# Designing a minibinder for a bacterial DUF2294 family protein

Target, a DUF2294 family protein: MIKMINKSKNASPIKISEAILRIAEPLIRKYPKRERIVVIIDLAIFSWNVSLTTEVNREEIEKNLIDHMPGEFDATDIASIMEQTDILIERKKDLYPDIDYFIVSHTLSVEDNGKITLDVNAIKQ

Starting binder: QGPPLPREEYLRRKKALVAGVYRYVKRAAAEGADPREILAAIGFARPKVAEHAPEDQDRDRSRLTIR

The predicted pose of the binder on its target:
């Protein structure tokens, strides 16, 4: 039997801001420049709030839309905005299915040394 | 401006906005919209504190360090 440590059984509450950083972390590490981290956090918060709506009709668009947007590393270089949004939605649902807080606002600070500070305000559903 | 909305009404309105923007950006991306327009629409969906938000909000702060 594979020893899978089920971290979701952990009763310790995680901060909402920490959960957002955790779902965004693979993308942040792939694109660590400040201007991209700003966009990535916006996408993560958007995706987090999308995951909390029941009106969303999810159609996977991964096959046709992934490379529709140019690959330059300006604001569009996050490997297709919609693909990353859908990945972030699934990460929130997979990692933190029980956190039902809607994000109201946030403040982000990115330092040159790679320190990222995220403040959030949220309301429980 | 105006008074704060009840929590349930605020959530209903903001969830509808977020879901609507998600539908819009999916269609726009499929139709070849400029990615900057998609990012702007996503930014439009960003909740703003001054938009009748309930006063009872949870606040927290976290940090991540990139090696």
């Amino acid at each position: 039997m594979i020893k899978m440590i089920n971290k979701s059984k952990n009763a310790s509450p995680i901060k909402i801001s920490e959960a957002i950083l955790r779902i965004a972390e693979p993308l942040i590490r792939k694109y660590p420049k400040r201007e991209r981290i700003v966009v990535i956090i916006d996408l993560a918060i958007f995706s987090w709030n999308v995951s909390l709506t029941t009106e969303v009709n999810r159609e996977e668009i991964e096959k046709n839309l992934i490379d529709h947007m140019p690959g330059e590393f300006d604001a569009t270089d996050i490997a297709s905005i919609m693909e990353q949004t859908d990945i972030l939605i699934e990460r929130k649902k997979d990692l933190y299915p029980d956190i039902d807080y809607f994000i109201v606002s946030h403040t982000l600070s990115v330092e040159d040394n790679g320190k990222i500070t995220l403040d959030v305000n949220a309301i429980k559903q | 401006q105006g008074p704060p909305l009840p929590r349930e009404e605020y959530l209903r309105r903001k969830k509808a906005l977020v879901a609507g923007v998600y539908r819009y950006v999916k269609r726009a991306a499929a139709e070849g919209a400029d990615p900057r327009e998609i990012l702007a629409a996503i930014g439009f969906a960003r909740p703003k504190v001054a938009e009748h938000a309930p006063e009872d909000q949870d606040r927290d702060r976290s940090r991540l360090t990139i090696r």

All structures and mutation outcomes here are computed by a model rather than measured.

## The binder's helices and their surroundings

What does P35N+R61H do to the starting design?

Prediction: The candidate ranks far lower, so the start remains the incumbent, the best design so far. Binder Pro35 only grazes target Ile81, while binder Arg61, on the strand, lies against target Thr117 and forms a salt bridge with Asp119. A shorter, mostly neutral histidine probably loses that bridge, but the new complex is uncertain and neither mutation is tested alone.

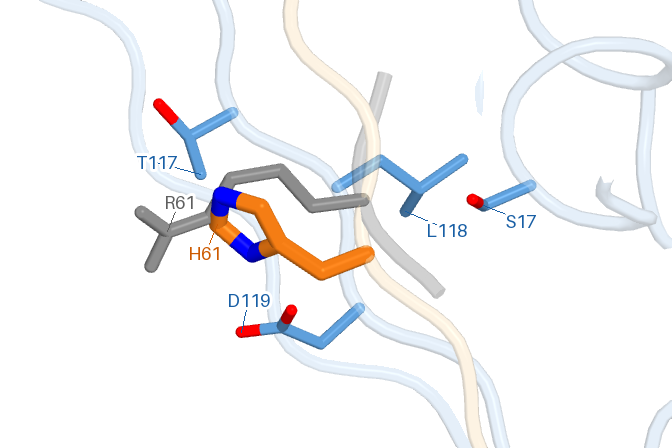
R61H near target Thr117 and Asp119, with the old side chain gray, the new one orange and target residues blue. Here and below, any dashes link polar atoms that lie close in one sampled model; a bond that most other predictions lack is treated as absent in the text.

How does L11Y+D56R fare?

Prediction: The calculation strongly disfavors it. Leu11, on the binder's first helix, nestles against target Phe102, Ile123 and Gln125, whereas binder loop residue Asp56 has no steady partner. Tyrosine may be too bulky here, though no reliable structure confirms this.

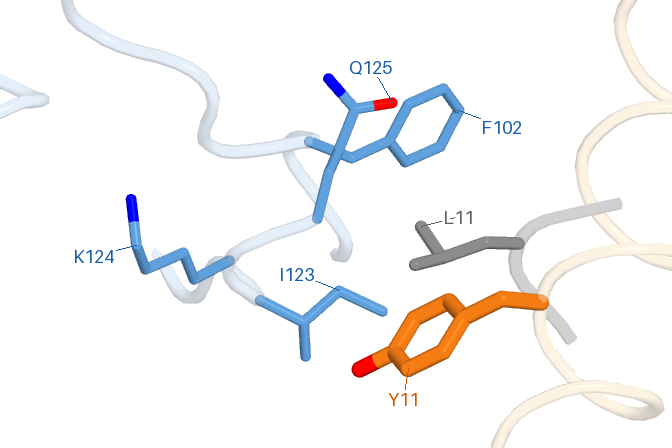
L11Y overlaid on the incumbent, near target Phe102, Ile123 and Gln125.

What follows from Y22V+V49I?

Prediction: Binding is much less likely, by the model. Tyr22, on the binder's first helix, touches a hydrophobic target patch including Phe46, Val50, Met82 and Ile89, and hydrogen-bonds to target Asp86. Binder Val49 merely brushes target Ser105. The candidate's placement is uncertain, but losing tyrosine's reach and hydroxyl is a plausible cause.

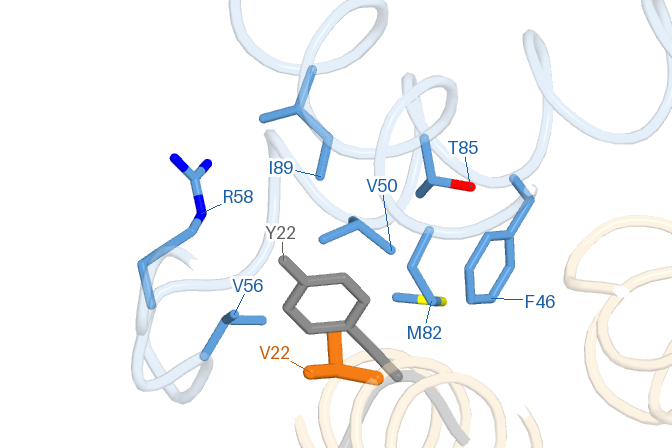
Y22V overlaid on the incumbent, near target Phe46, Val50, Met82 and Ile89.

What about K26W, one helical turn along?

Prediction: It is far inferior by the score. Binder Lys26 rests against target Ile61, and with tryptophan the model cannot settle on a complex. A rigid, uncharged ring may suit this spot less than a flexible, charged chain.

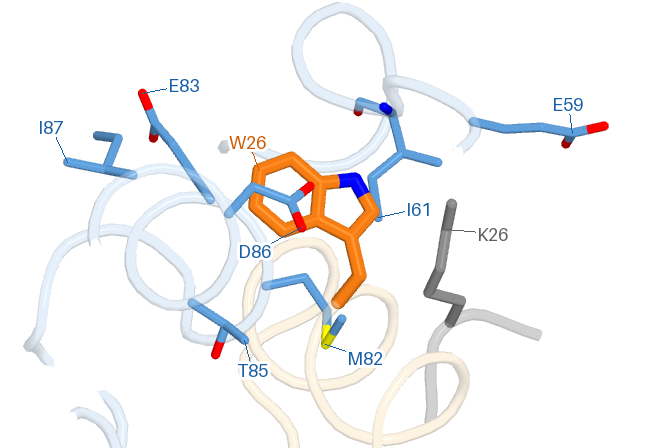
K26W overlaid on the incumbent, near target Ile61, Met82 and Asp86.

Where does E31H+G32L rank?

Prediction: It ranks far lower, with no dependable structure. Neither original residue, where the binder's first helix gives way to a loop, steadily touches the target, so contacts do not explain the result. Glycine may help the backbone turn.

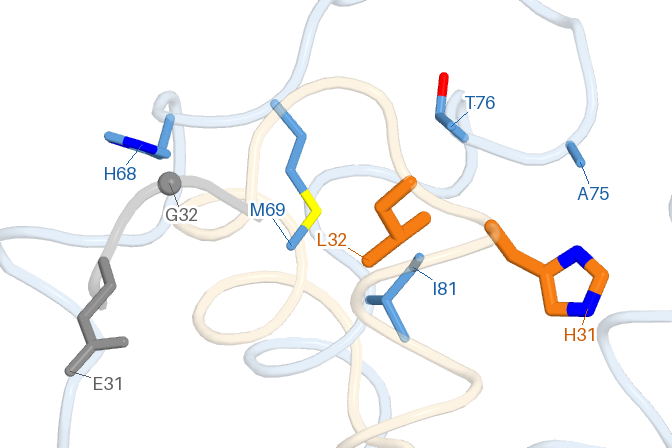
E31H+G32L overlaid on the incumbent, near target Met69, Thr76 and Ile81.

How does the model judge R7Y+K26L?

Prediction: The pair is heavily disfavored, and its new contacts are unclear. Arg7, on the binder's first helix, touches target Ile123 and hydrogen-bonds to the backbone of target Lys124. Losing that bond could matter, as could replacing the binder's lysine beside target Ile61.

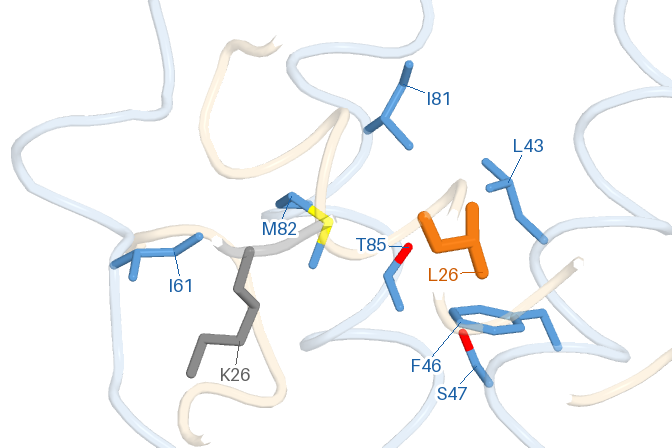
K26L overlaid on the incumbent, near target Ile61 and Met82.

What happens with Y10K+L11Q?

Prediction: The model finds binding far less likely and offers no firm arrangement. Binder Tyr10 covers target Val104 and Ile123, while binder Leu11 reaches target Phe102. Lysine and glutamine are probably poor partners for this nonpolar surface.

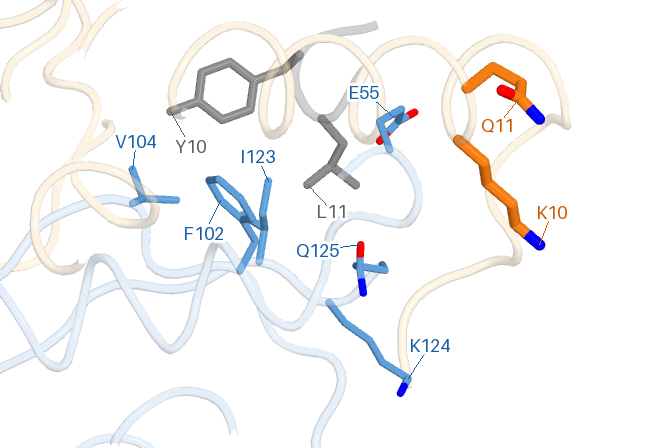
Y10K+L11Q overlaid on the incumbent, near target Phe102, Val104 and Ile123.

And L11Y+K15N?

Prediction: This candidate ranks far below the incumbent. Binder Lys15 stretches along target Thr53 and Phe102 and hydrogen-bonds to Gln125. Asparagine may fall short, but the structure is unreliable, and L11Y also appears in an earlier disfavored pair.

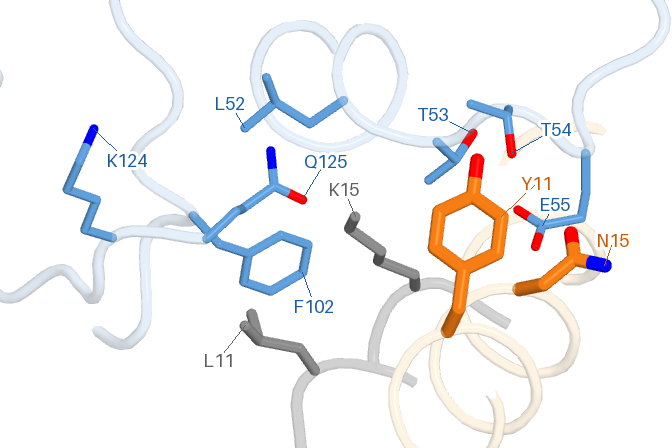
L11Y+K15N overlaid on the incumbent, near target Thr53, Phe102 and Gln125.

## The strand and the first helix

What is the effect of D58E?

Prediction: It ranks higher and becomes the incumbent. Like aspartate, binder Glu58 touches target Tyr101 and pairs backbone to backbone with target Ala122, so local contacts do not explain the gain. New contacts from the first helix may contribute: binder Ala19 meets target Glu55, binder Arg23 forms a salt bridge with that glutamate, and binder Ala29 meets target Ile78.

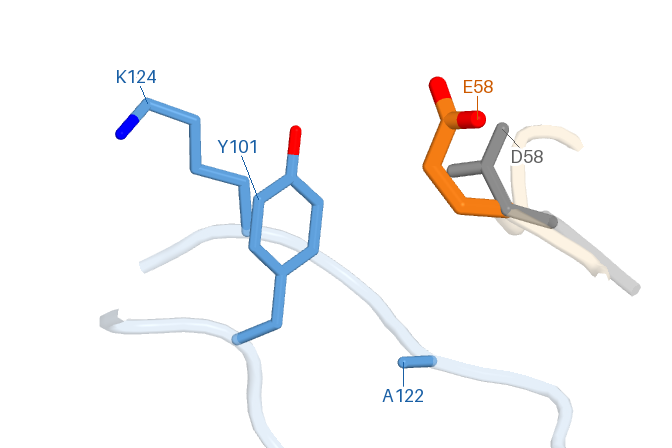
D58E near target Tyr101, Ala122 and Lys124.

How does K15R compare?

Prediction: By the score, it is greatly inferior. In the incumbent, binder Lys15 hydrogen-bonds to target Gln125 and the backbone of target Leu52. Arginine keeps the charge yet yields no convincing complex, suggesting that lysine's particular length and compact tip matter.

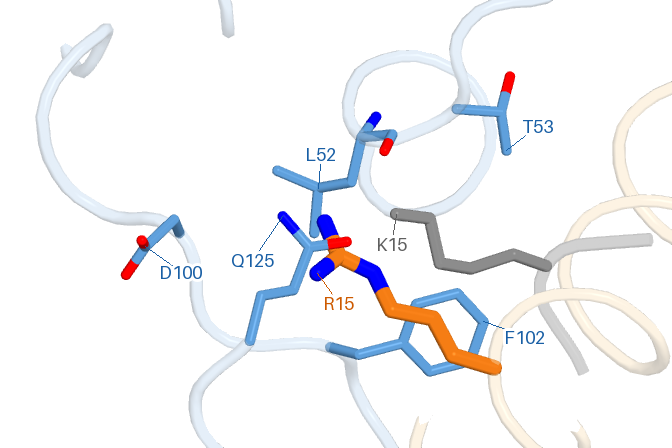
K15R overlaid on the incumbent, near target Leu52, Phe102 and Gln125.

What comes of R7Q+K15T?

Prediction: It is strongly disfavored by the calculation, which cannot place it reliably. Both mutations shorten a side chain and remove a positive charge. They may break the hydrogen bonds from binder Arg7 to target Lys124 and from binder Lys15 to target Leu52 and Gln125.

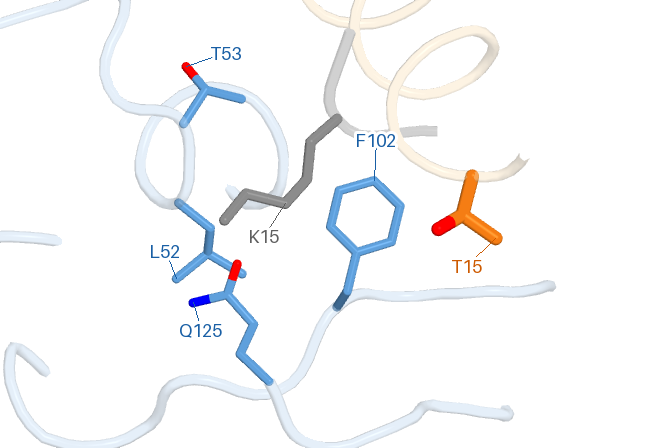
K15T overlaid on the incumbent, near target Leu52, Thr53 and Gln125.

Where does R63M land?

Prediction: It ranks about level and is not kept. Binder Met63 lies against target Lys115 and Thr117 as arginine does, without putting a positive charge beside that lysine. Elsewhere, binder Lys15 loses its packing against target Gln125. Any relief from repulsion appears small or offset.

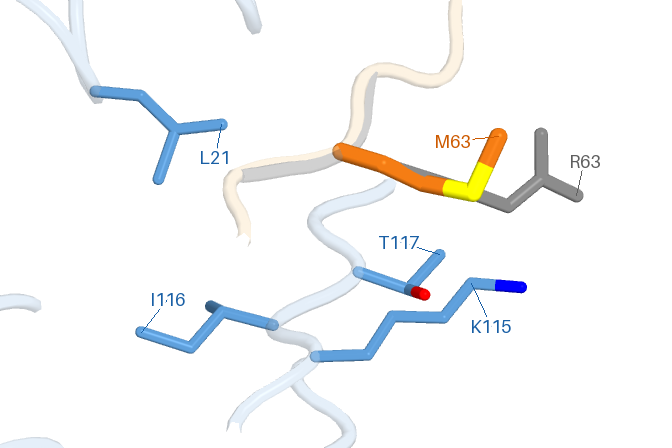
R63M near target Lys115 and Thr117.

What does Y22F do?

Prediction: It makes modelled binding much less likely. Phenylalanine retains the ring that meets target Phe46 and Val50 but lacks the hydroxyl that bonds to target Asp86. No trustworthy structure emerges, but this isolated change points to that hydrogen bond, which valine cannot supply either.

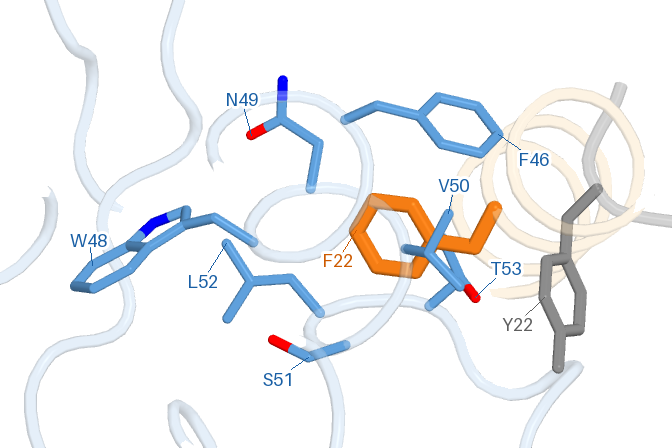
Y22F overlaid on the incumbent, near target Phe46 and Val50.

How is K26Q+D60N rated?

Prediction: It ranks far lower, with its placement unresolved. In this incumbent, binder Lys26 touches target Met82 and forms a salt bridge with Asp86. Binder Asp60 hydrogen-bonds to target Ser17 and the backbone of target Ile16 and Ser17. Neutral amides would remove the bridge and might disturb these bonds, but their effects cannot be separated.

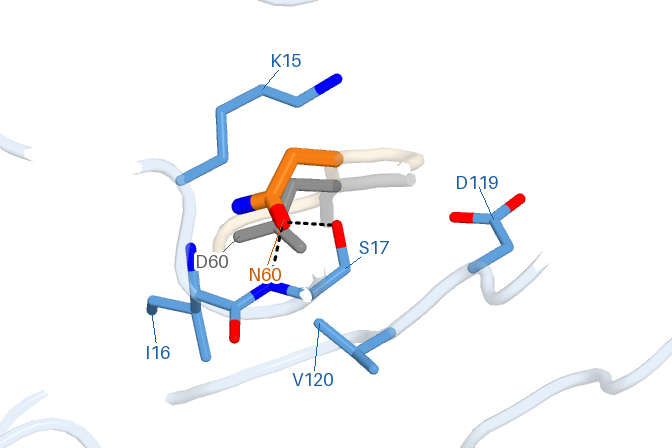
D60N near target Lys15, Ile16 and Ser17.

## The second helix

What changes with G43R+R46N?

Prediction: The calculation favors the pair, which joins D58E in the incumbent. Binder Gly43 has no steady contact, whereas Arg43 forms a salt bridge with target Asp42. At binder position 46, arginine leans on target His106; asparagine instead touches target Ile45 and Phe46 and hydrogen-bonds to the backbone of target Asp42.

Elsewhere, binder Ala50 replaces Pro47 against target Val104, and binder Lys15 loses its bond to target Leu52. Engaging both the charge and backbone of target Asp42 may explain the gain, though neither mutation can be credited alone.

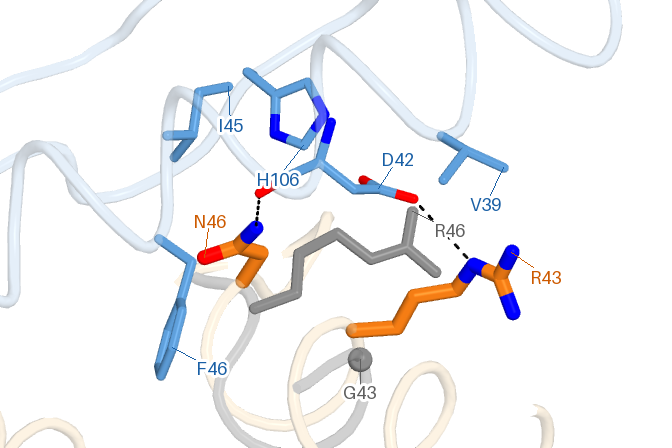
G43R+R46N near target Asp42, Ile45, Phe46 and His106.

How does F44W+P47R perform?

Prediction: It is superior by the score, and both mutations are kept. Binder Pro47 only skims target Val104, Ser105 and His106, while binder Phe44, Trp44 and Arg47 make no steady target contact, so the effect is probably indirect. Replacing proline may let the helix settle differently.

Binder Ile38, Leu39 and Val49 gain contacts with target Met82, Val39 and Phe102, respectively. Meanwhile, binder Leu39, Asn46 and Ala50 lose theirs with target Ile81, Ile45 and Val104.

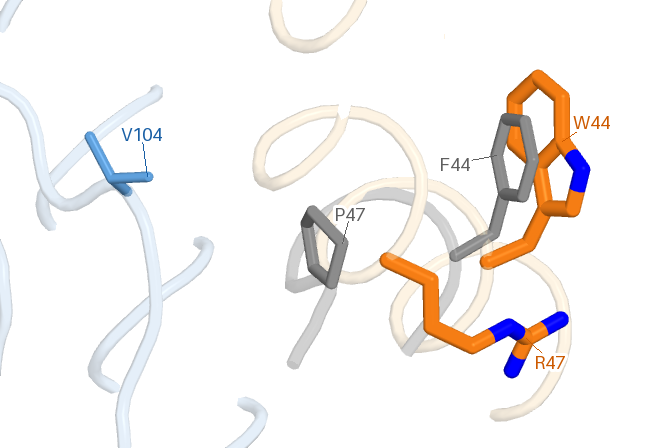
F44W+P47R near target Val104.

## The whole interface

The best design carries G43R+F44W+R46N+P47R+D58E and ranks far higher than the start, with a confidently predicted interface.

Final binder: QGPPLPREEYLRRKKALVAGVYRYVKRAAAEGADPREILAAIRWANRKVAEHAPEDQERDRSRLTIR

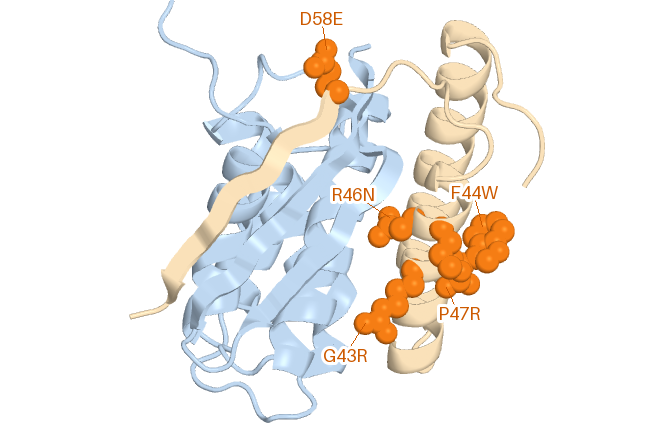
The final complex, with the target pale blue, the binder pale orange and side chains that differ from the start as orange spheres.

On the binder's first helix, the predictions favor Tyr22, with its ring on target Phe46 and Val50 and its hydroxyl at target Asp86. They also favor binder Lys15 near target Gln125 and binder Lys26 near target Asp86. Single mutations support these choices. Only paired mutations support keeping binder Arg7 for hydrogen bonding and binder Tyr10 and Leu11 for nonpolar cover.

The favored strand pairs with the target backbone from Gly114 to Ala122. Binder Asp60 and Ser62 supply hydrogen bonds around target Ser17, binder Arg61 complements target Asp119, and binder Leu64 and Ile66 cover target Ile28, although the serine and these hydrophobic residues are untested. Glutamate is preferred to aspartate at binder position 58, while position 63 tolerates methionine.

On the binder's second helix, the model favors Arg43 with Asn46 as polar partners for target Asp42, and binder Trp44 with Arg47 despite their lack of steady contact. It argues against replacing binder Glu31 and Gly32 together, putting tryptophan at binder position 26, or assuming that conservative swaps such as K15R and Y22F are harmless.